The target is a sulfurtransferase TusA family protein from Gammaproteobacteria.

Target sequence: MTAPTTVDARGLLCPMPVIRVQDKARGLSSGSRLELLATDAGVHVDVPAWCRVHGHVVKACYEQDGEISMLIELGGALPGNNP

Starting nanobody (VHH), numbered sequentially along the chain: QVQLVESGGGVVQPGRSLRLSCAASGSTFGIFRMGWYRQAPGKQRELVASIFIGSGRTNYADSVKGRFTISRDNSKNTMYLQMNSLKPEDTAVYYCYANDGEYDGRGYPYEDGYWGQGTQVTVSS

In silico complex, binder last:
């Protein structure tokens, strides 16, 4: 099984989880997967919006006891040029 | 499209150990969380342990904490459950599961997944 790259943003408030994801994505190619760990419910809005702008896709989301695990697959956006 | 095969079940005496394995095959690249459920006769199926393939974050049922350890080897497409200090109340069919969620942008997380056929664990003197 190919493990996604983990981005730990638990305890951070929006927009910090998305910024962490953007930073990690710069070093990864199209088709790579990220697992975002978060506790701010704002990621349910911010991360899908970021994905739509950059051609990425949220593949799965799991939430238990206030902890969110969100699986992101990187698409056709240019690495390193994210806002 | 994912097939899960459990192994390692059997009959053991109380206080002994077993190690369950779950081998995943097929389109495994979409799996991000795996785990074990068990069902004893006349009882509802209950979660035993789970693990995220990437982060390695684990969760355990209270009844097994300190005795059972879940792990995975991503290179072998395999998940393990080390069961120590087994008790008669651990007797059940143990099912491997793997989830392959699909997120359609509606904002509600959901879980869809695959199940093995189960392996019997019997703890009796």
């Amino acid at each position: 099984m190919t493990a996604p790259t983990t981005v730990d943003a638990r305890g951070l408030l929006c927009p910090m989880p998305v910024i962490r994801v953007q930073d990690k994505a710069r070093g990864l190619s199209s088709g790579s997967r990220l697992e975002l760990l978060a506790t701010d419910a704002g990621v349910h809005v911010d991360v899908p919006a970021w994905c739509r702008v950059h051609g990425h896709v949220v593949k799965a989301c799991y939430e238990q006891d206030g902890e969110i695990s969100m699986l992101i697959e990187l698409g056709g956006a240019l690495p390193g040029n994210n806002p | 499209q994912v097939q899960l095969v459990e192994s390692g079940g059997g009959v053991v005496q109380p206080g002994r150990s077993l190690r369950l394995s779950c081998a995943a095959s097929g389109s495994t690249f979409g799996i991000f969380r795996m785990g074990w459920y068990r069902q004893a006769p006349g009882k509802q199926r209950e979660l035993v342990a789970s693990i995220f393939i990437g982060s390695g974050r684990t969760n355990y049922a209270d009844s097994v904490k300190g005795r059972f350890t879940i792990s995975r080897d991503n290179s072998k497409n395999t998940m393990y459950l080390q069961m120590n200090s087994l008790k008669p109340e651990d007797t059940a069919v143990y099912y491997c599961y793997a989830n392959d969620g699909e997120y359609d942008g509606r904002g509600y997380p959901y879980e869809d997944g695959y199940w093995g056929q189960g392996t019997q664990v019997t703890v009796s003197s």

All structures and binding effects here are computed, and only experiments could confirm them.

Does the binder attach to the target better after the CDR1 edit R33W?

Prediction: No, it should attach far less well. Binder R33 rests against target Y62 in the parent, and with tryptophan there the complex cannot be modelled reliably. A broad, rigid ring may not fit where the flexible arginine does. The parent is kept.

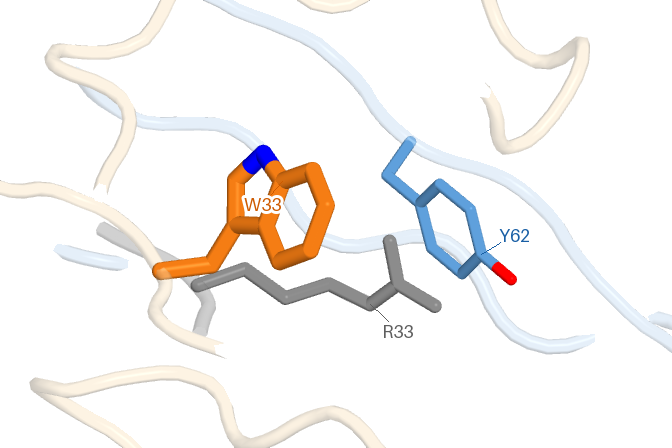
R33W beside target Y62, with the old side chain in gray, the new one in orange and the target in blue. In every panel, a dashed line is a polar contact in that particular model; the discussion ignores those that don't recur across predictions.

Might the R33Y variant be expected to bind the target more poorly?

Prediction: Yes, much poorer binding is expected. Tyrosine could in principle stack on target Y62, yet no dependable binding arrangement emerges. Two aromatic replacements now fare alike, suggesting that the position needs arginine's shape or charge. The edit is dropped.

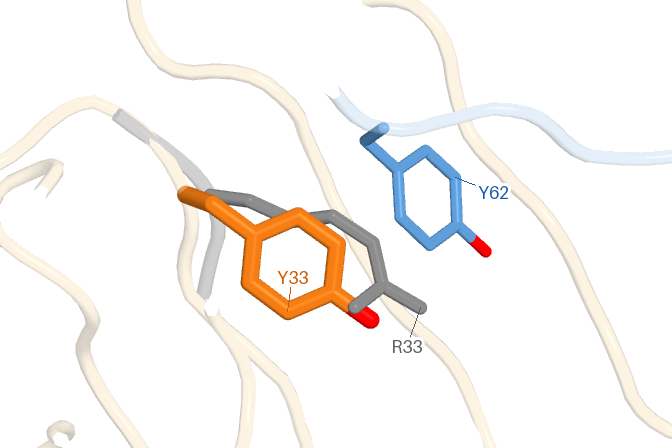
R33Y beside target Y62.

Is the S55R variant, edited in CDR2, a weaker or stronger partner for the target?

Prediction: Far weaker, the modelling suggests. Binder S55 hydrogen-bonds to target E35 through both backbone and side chain, and lies against target L37. Arginine might seem a good match for glutamate, but it leaves the binder without a convincing placement, perhaps because only a small residue fits this close. The parent stays.

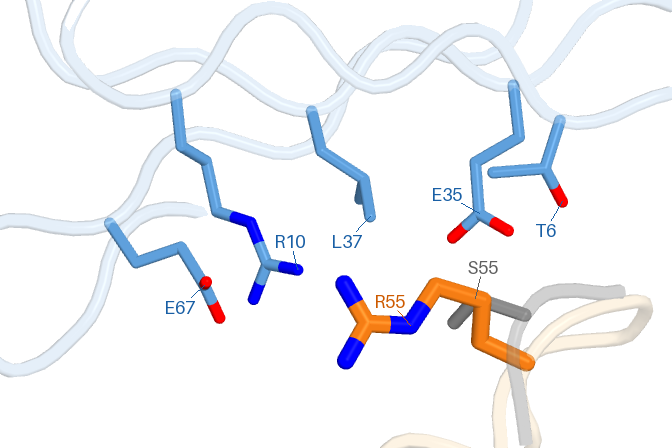
S55R with target T6, R10, E35, L37 and E67.

In which direction does affinity move with F29M in CDR1 and P109L in CDR3?

Prediction: Nowhere; computed affinity stays about level. Binder M29 retains the backbone hydrogen bond to target R33 but loses the ring's packing against it. Binder residue 109 goes from grazing target C61 and Y62 to grazing K59 and A60. The pair seems tolerated, although opposing effects could cancel. Neither edit is carried forward.

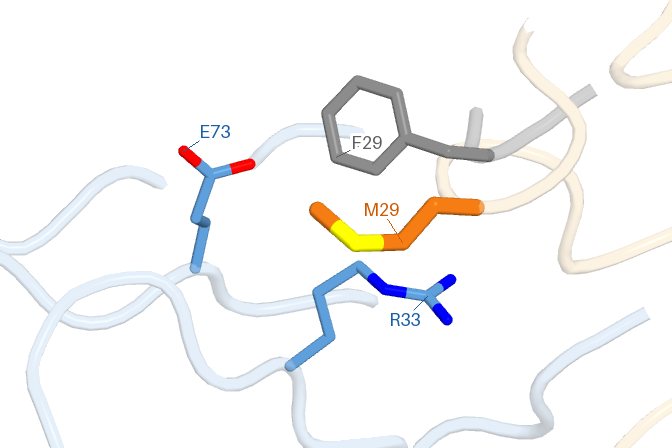
F29M with target R33 and E73.

After Y103F in CDR3, does the binder attach better than before?

Prediction: No, it should attach about as before. Binder Y103 lies along target V58, K59, A60 and C61 and makes a backbone-to-backbone hydrogen bond with K59, whereas F103 has no lasting contact. The contacts do not explain why this loss costs so little. The parent is unchanged.

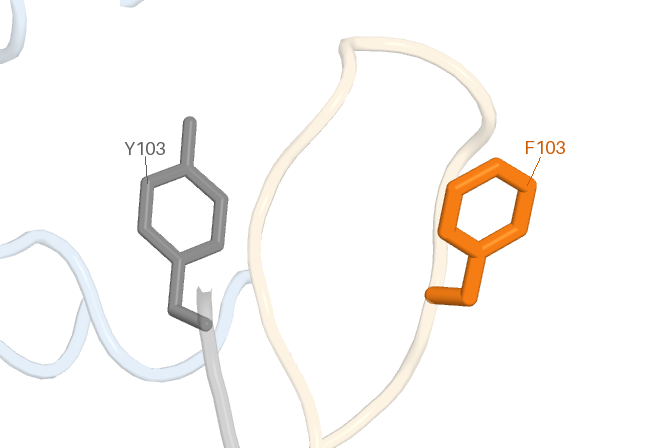
Y103F, with the old binder laid onto the new pose and no target residue near enough to draw.

Might a variant with R57I in CDR2 and Y103N in CDR3 be expected to bind more poorly?

Prediction: No; it should bind better. Binder R57 gives up a salt bridge with target E67 and a hydrogen bond to target S69, and I57 settles against target L37 instead. Binder N103 holds none of the tyrosine's contacts steadily, and binder D104 comes near the likewise negative target E63. Nonpolar packing on L37 may help, as may a rearranged CDR3, but this step cannot separate them. Both edits enter the parent.

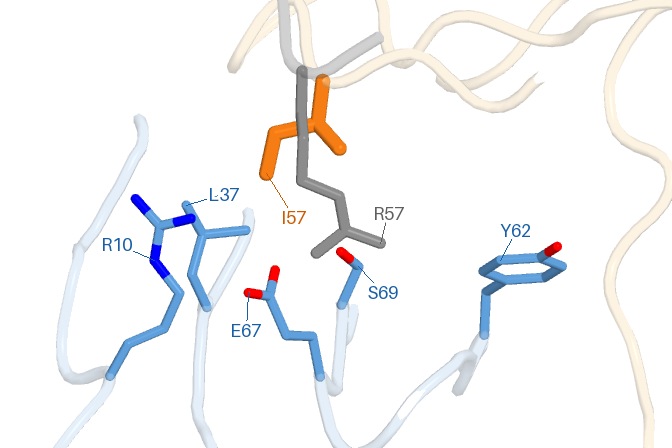
R57I with target R10, L37, Y62, E67 and S69.

Is the E111L variant, edited in CDR3, a weaker or stronger partner?

Prediction: Stronger, as modelled. Binder E111 only brushes target K59, while leucine nestles against target K59, A60 and L71. Binder P109 also gains packing on target K59, although binder F32 loses it on A60. This patch probably suits a hydrophobic side chain, since even lysine offers a long hydrocarbon stem. E111L is carried forward.

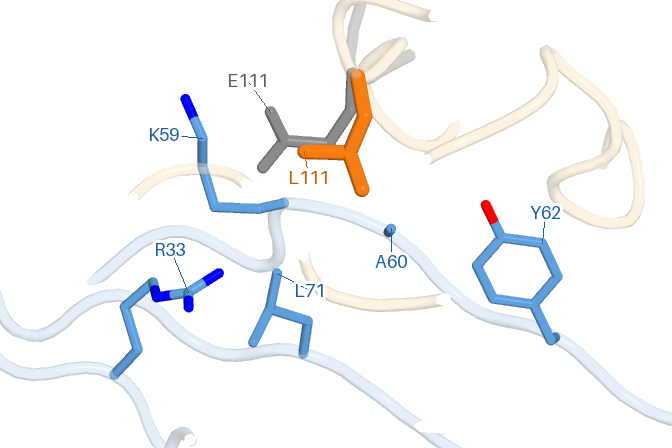
E111L with target R33, K59, A60, Y62 and L71.

Which way does affinity move with N59L in CDR2?

Prediction: Sharply downward, by computation. In the parent, binder N59 touches and hydrogen-bonds to target Q64. Leucine is similar in size but its side chain cannot form that bond, and the variant yields no trustworthy complex. The pairing of the two amides therefore seems important, and N59 stays.

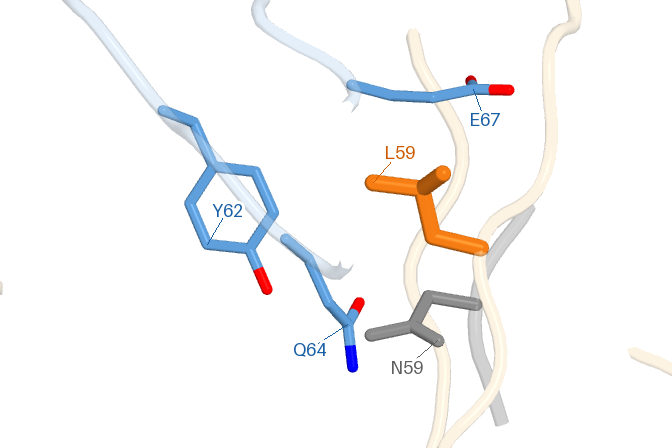
N59L with target Y62, Q64 and E67.

Does the binder attach better after F52R in CDR2 and N103E in CDR3?

Prediction: No, it is expected to attach far less well. Binder F52 sits against target Y62 and S69, whereas arginine merely skims these and E35. Binder residue 103 loses its faint touch on target C61, and binder I31 loses a backbone hydrogen bond to target R33. Lost aromatic packing is a plausible cause, but the added negative charge in CDR3 could contribute. Both edits are dropped.

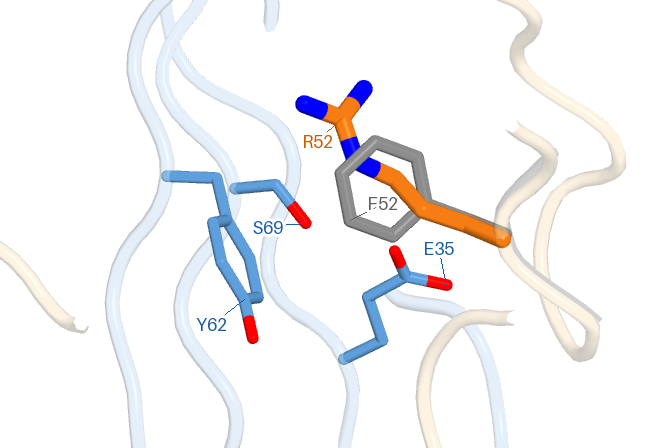
F52R with target E35, Y62 and S69.

Might G54S in CDR2 together with Y108R in CDR3 be expected to weaken binding?

Prediction: Yes, much poorer binding is expected. Binder G54 lightly touches target A3, P4, T6 and E35. Binder Y108 hydrogen-bonds to target H44 and lies against P48, V58, C61 and M70, partly where binder Y103 once sat. The variant has no reliable bound structure. Serine may crowd the glycine site, arginine may suit the largely nonpolar patch poorly, or both. The parent is retained.

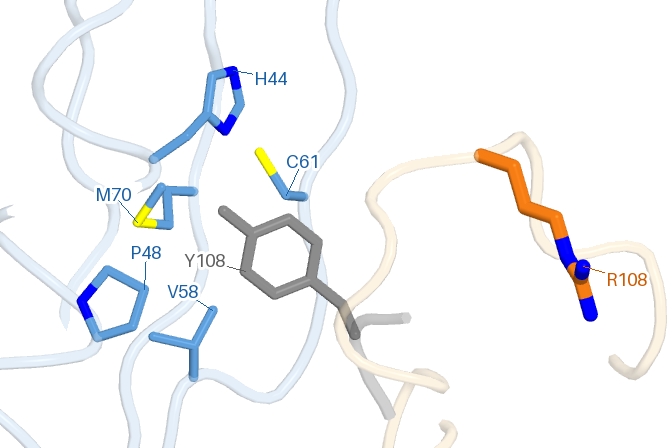
Y108R, with the variant laid onto the parent's pose, beside target H44, P48, V58, C61 and M70.

Is the variant with I53V in CDR2 and P109M in CDR3 a weaker or stronger partner?

Prediction: Much weaker, it appears from the modelling. Binder I53 contacts target M1 and A3, and binder P109 contacts target V58 and K59. With both replaced, the binder's placement becomes uncertain. Valine has less reach and methionine lacks proline's backbone restraint, so either could be responsible. Neither is kept.

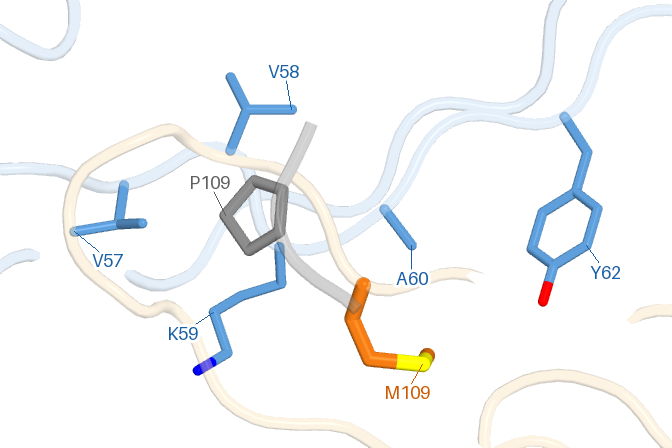
P109M, with the variant laid onto the parent's pose, beside target V57, V58, K59, A60 and Y62.

In which direction does affinity move with F29D in CDR1?

Prediction: Computed affinity moves steeply downward. Binder F29 leans on target T2 and R33, with a backbone hydrogen bond to the latter. Aspartate might have paired with that arginine, but no credible complex results. Methionine was tolerated here in an earlier paired edit, so the site may need nonpolar bulk more than an opposite charge. F29 stays.

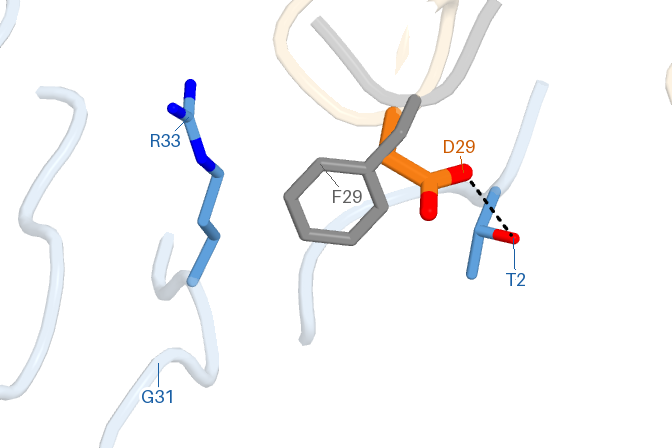
F29D with target T2, G31 and R33.

After L111I in CDR3, does the binder attach better than before?

Prediction: No, it should attach less well. Isoleucine still meets target K59 and A60 but no longer reaches L71, and binder P109 loses its packing on target K59. Since the two side chains are similarly hydrophobic, shape is the likely difference: leucine branches farther from the backbone. The parent keeps L111.

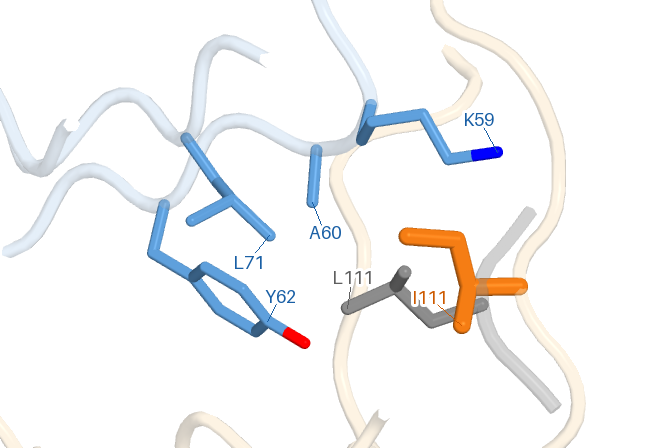
L111I with target K59, A60, Y62 and L71.

Might the CDR3 pair N103G and P109D be expected to give poorer binding?

Prediction: Yes, far poorer binding is expected. Binder residue 103 loses its slight contact with target C61, and residue 109 comes away from target V58 and K59. Elsewhere, binder F32 trades target P4 and Y62 for A60, binder I31 loses its backbone hydrogen bond to target R33, and binder R33 gains a hydrogen bond to target Y62. Adding glycine and removing proline could each loosen CDR3 and shift the binder. Both edits are discarded.

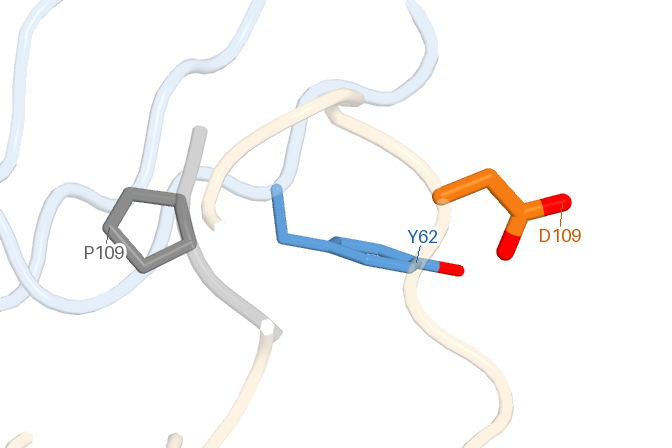
P109D near target Y62, with the old binder laid onto the new pose.

Is the Y110F variant, edited in CDR3, a weaker or stronger partner?

Prediction: Stronger, according to the calculation. Either ring only grazes target K59, so direct contacts do not explain the gain. Binder D104, however, now presses against target Y62 and E63, which hints that removing the hydroxyl lets the loop settle differently. Y110F joins the parent.

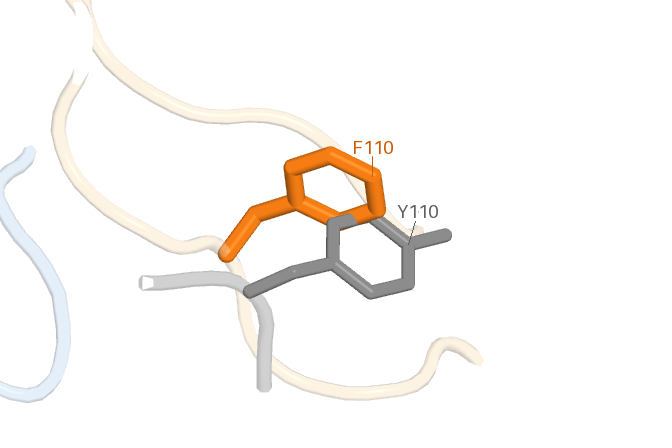
Y110F, with no target residue near enough to draw.

Which way does affinity move with Y108F in CDR3?

Prediction: Far downward, as modelled. Without its hydroxyl, binder residue 108 loses the hydrogen bond to target H44 and its packing on H44, P48 and V58, keeping only C61. Binder D104 also loses its backbone hydrogen bond with target C61 and its packing on C61 and Y62. The hydroxyl seems to anchor both the ring and the surrounding loop, so Y108 stays.

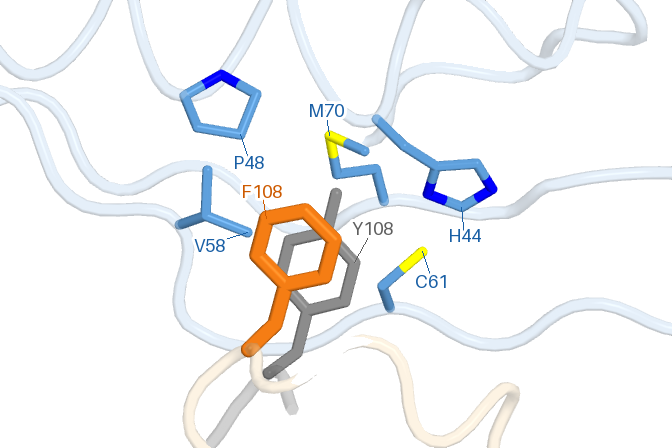
Y108F with target H44, P48, V58, C61 and M70.

Does the binder attach better after F52M in CDR2 and F110Y in CDR3?

Prediction: No, it should attach much less well. Binder M52 keeps target Y62 but exchanges S69 for E35, and binder Y110 has no persistent contact. Binder F32 moves from target P4 and Y62 to A60 and S69, while binder N59 loses its hydrogen bond to target Q64. F110Y undoes an earlier gain, so the fall cannot be assigned to F52M alone. The parent is kept.

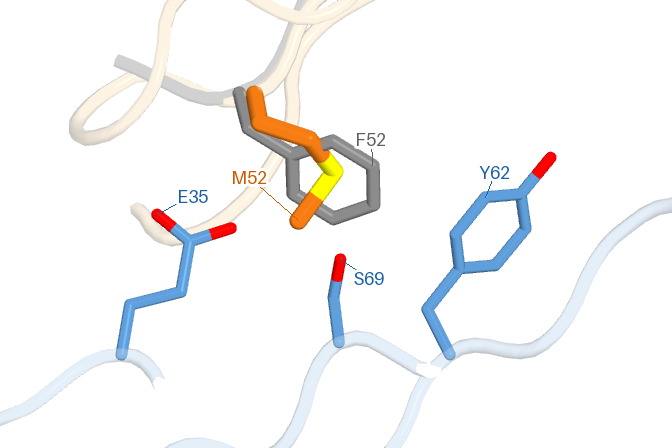
F52M with target E35, Y62 and S69.

The best design overall carries R57I, Y103N, Y110F and E111L. It is predicted to bind far better than the starting nanobody, and its interface is modelled with confidence.

Final sequence: QVQLVESGGGVVQPGRSLRLSCAASGSTFGIFRMGWYRQAPGKQRELVASIFIGSGITNYADSVKGRFTISRDNSKNTMYLQMNSLKPEDTAVYYCYANDGENDGRGYPFLDGYWGQGTQVTVSS

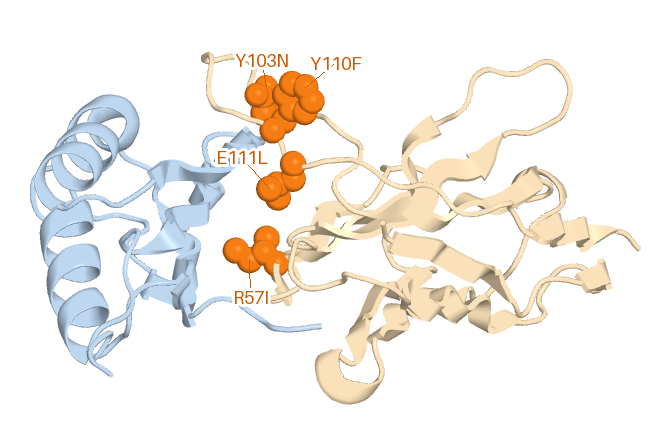
The whole final complex, with the target in pale blue, the binder in pale orange and the side chains that differ from the start as orange spheres.

The predictions favor a binder that covers the target's strands with nonpolar side chains and secures them with well-placed hydrogen bonds. In CDR3, that means tyrosine at 108 to reach target H44, leucine at 111 against target A60 and L71, phenylalanine at 110, and probably proline at 109. Binder D104 pairs its backbone with target C61, and binder R106 forms a salt bridge with target E63, though neither was edited.

In CDR2, they favor a small hydrogen-bonding serine at 55 for target E35 and asparagine at 59 for target Q64. Binder F52 on target Y62 and binder I57 on target L37 also look useful, on the evidence of paired edits. CDR1 does best with nonpolar bulk at 29 and arginine at 33, while binder I31, M34 and I53 join framework N74 and N77 around target M1.

The predictions argue against aromatic rings at binder position 33, arginine at 55, aspartate at 29, isoleucine at 111, and removing the hydrogen-bonding groups at 59 or 108. A nearby opposite charge on the target is not enough reason to introduce a charged residue, because fit appears to matter more on this surface.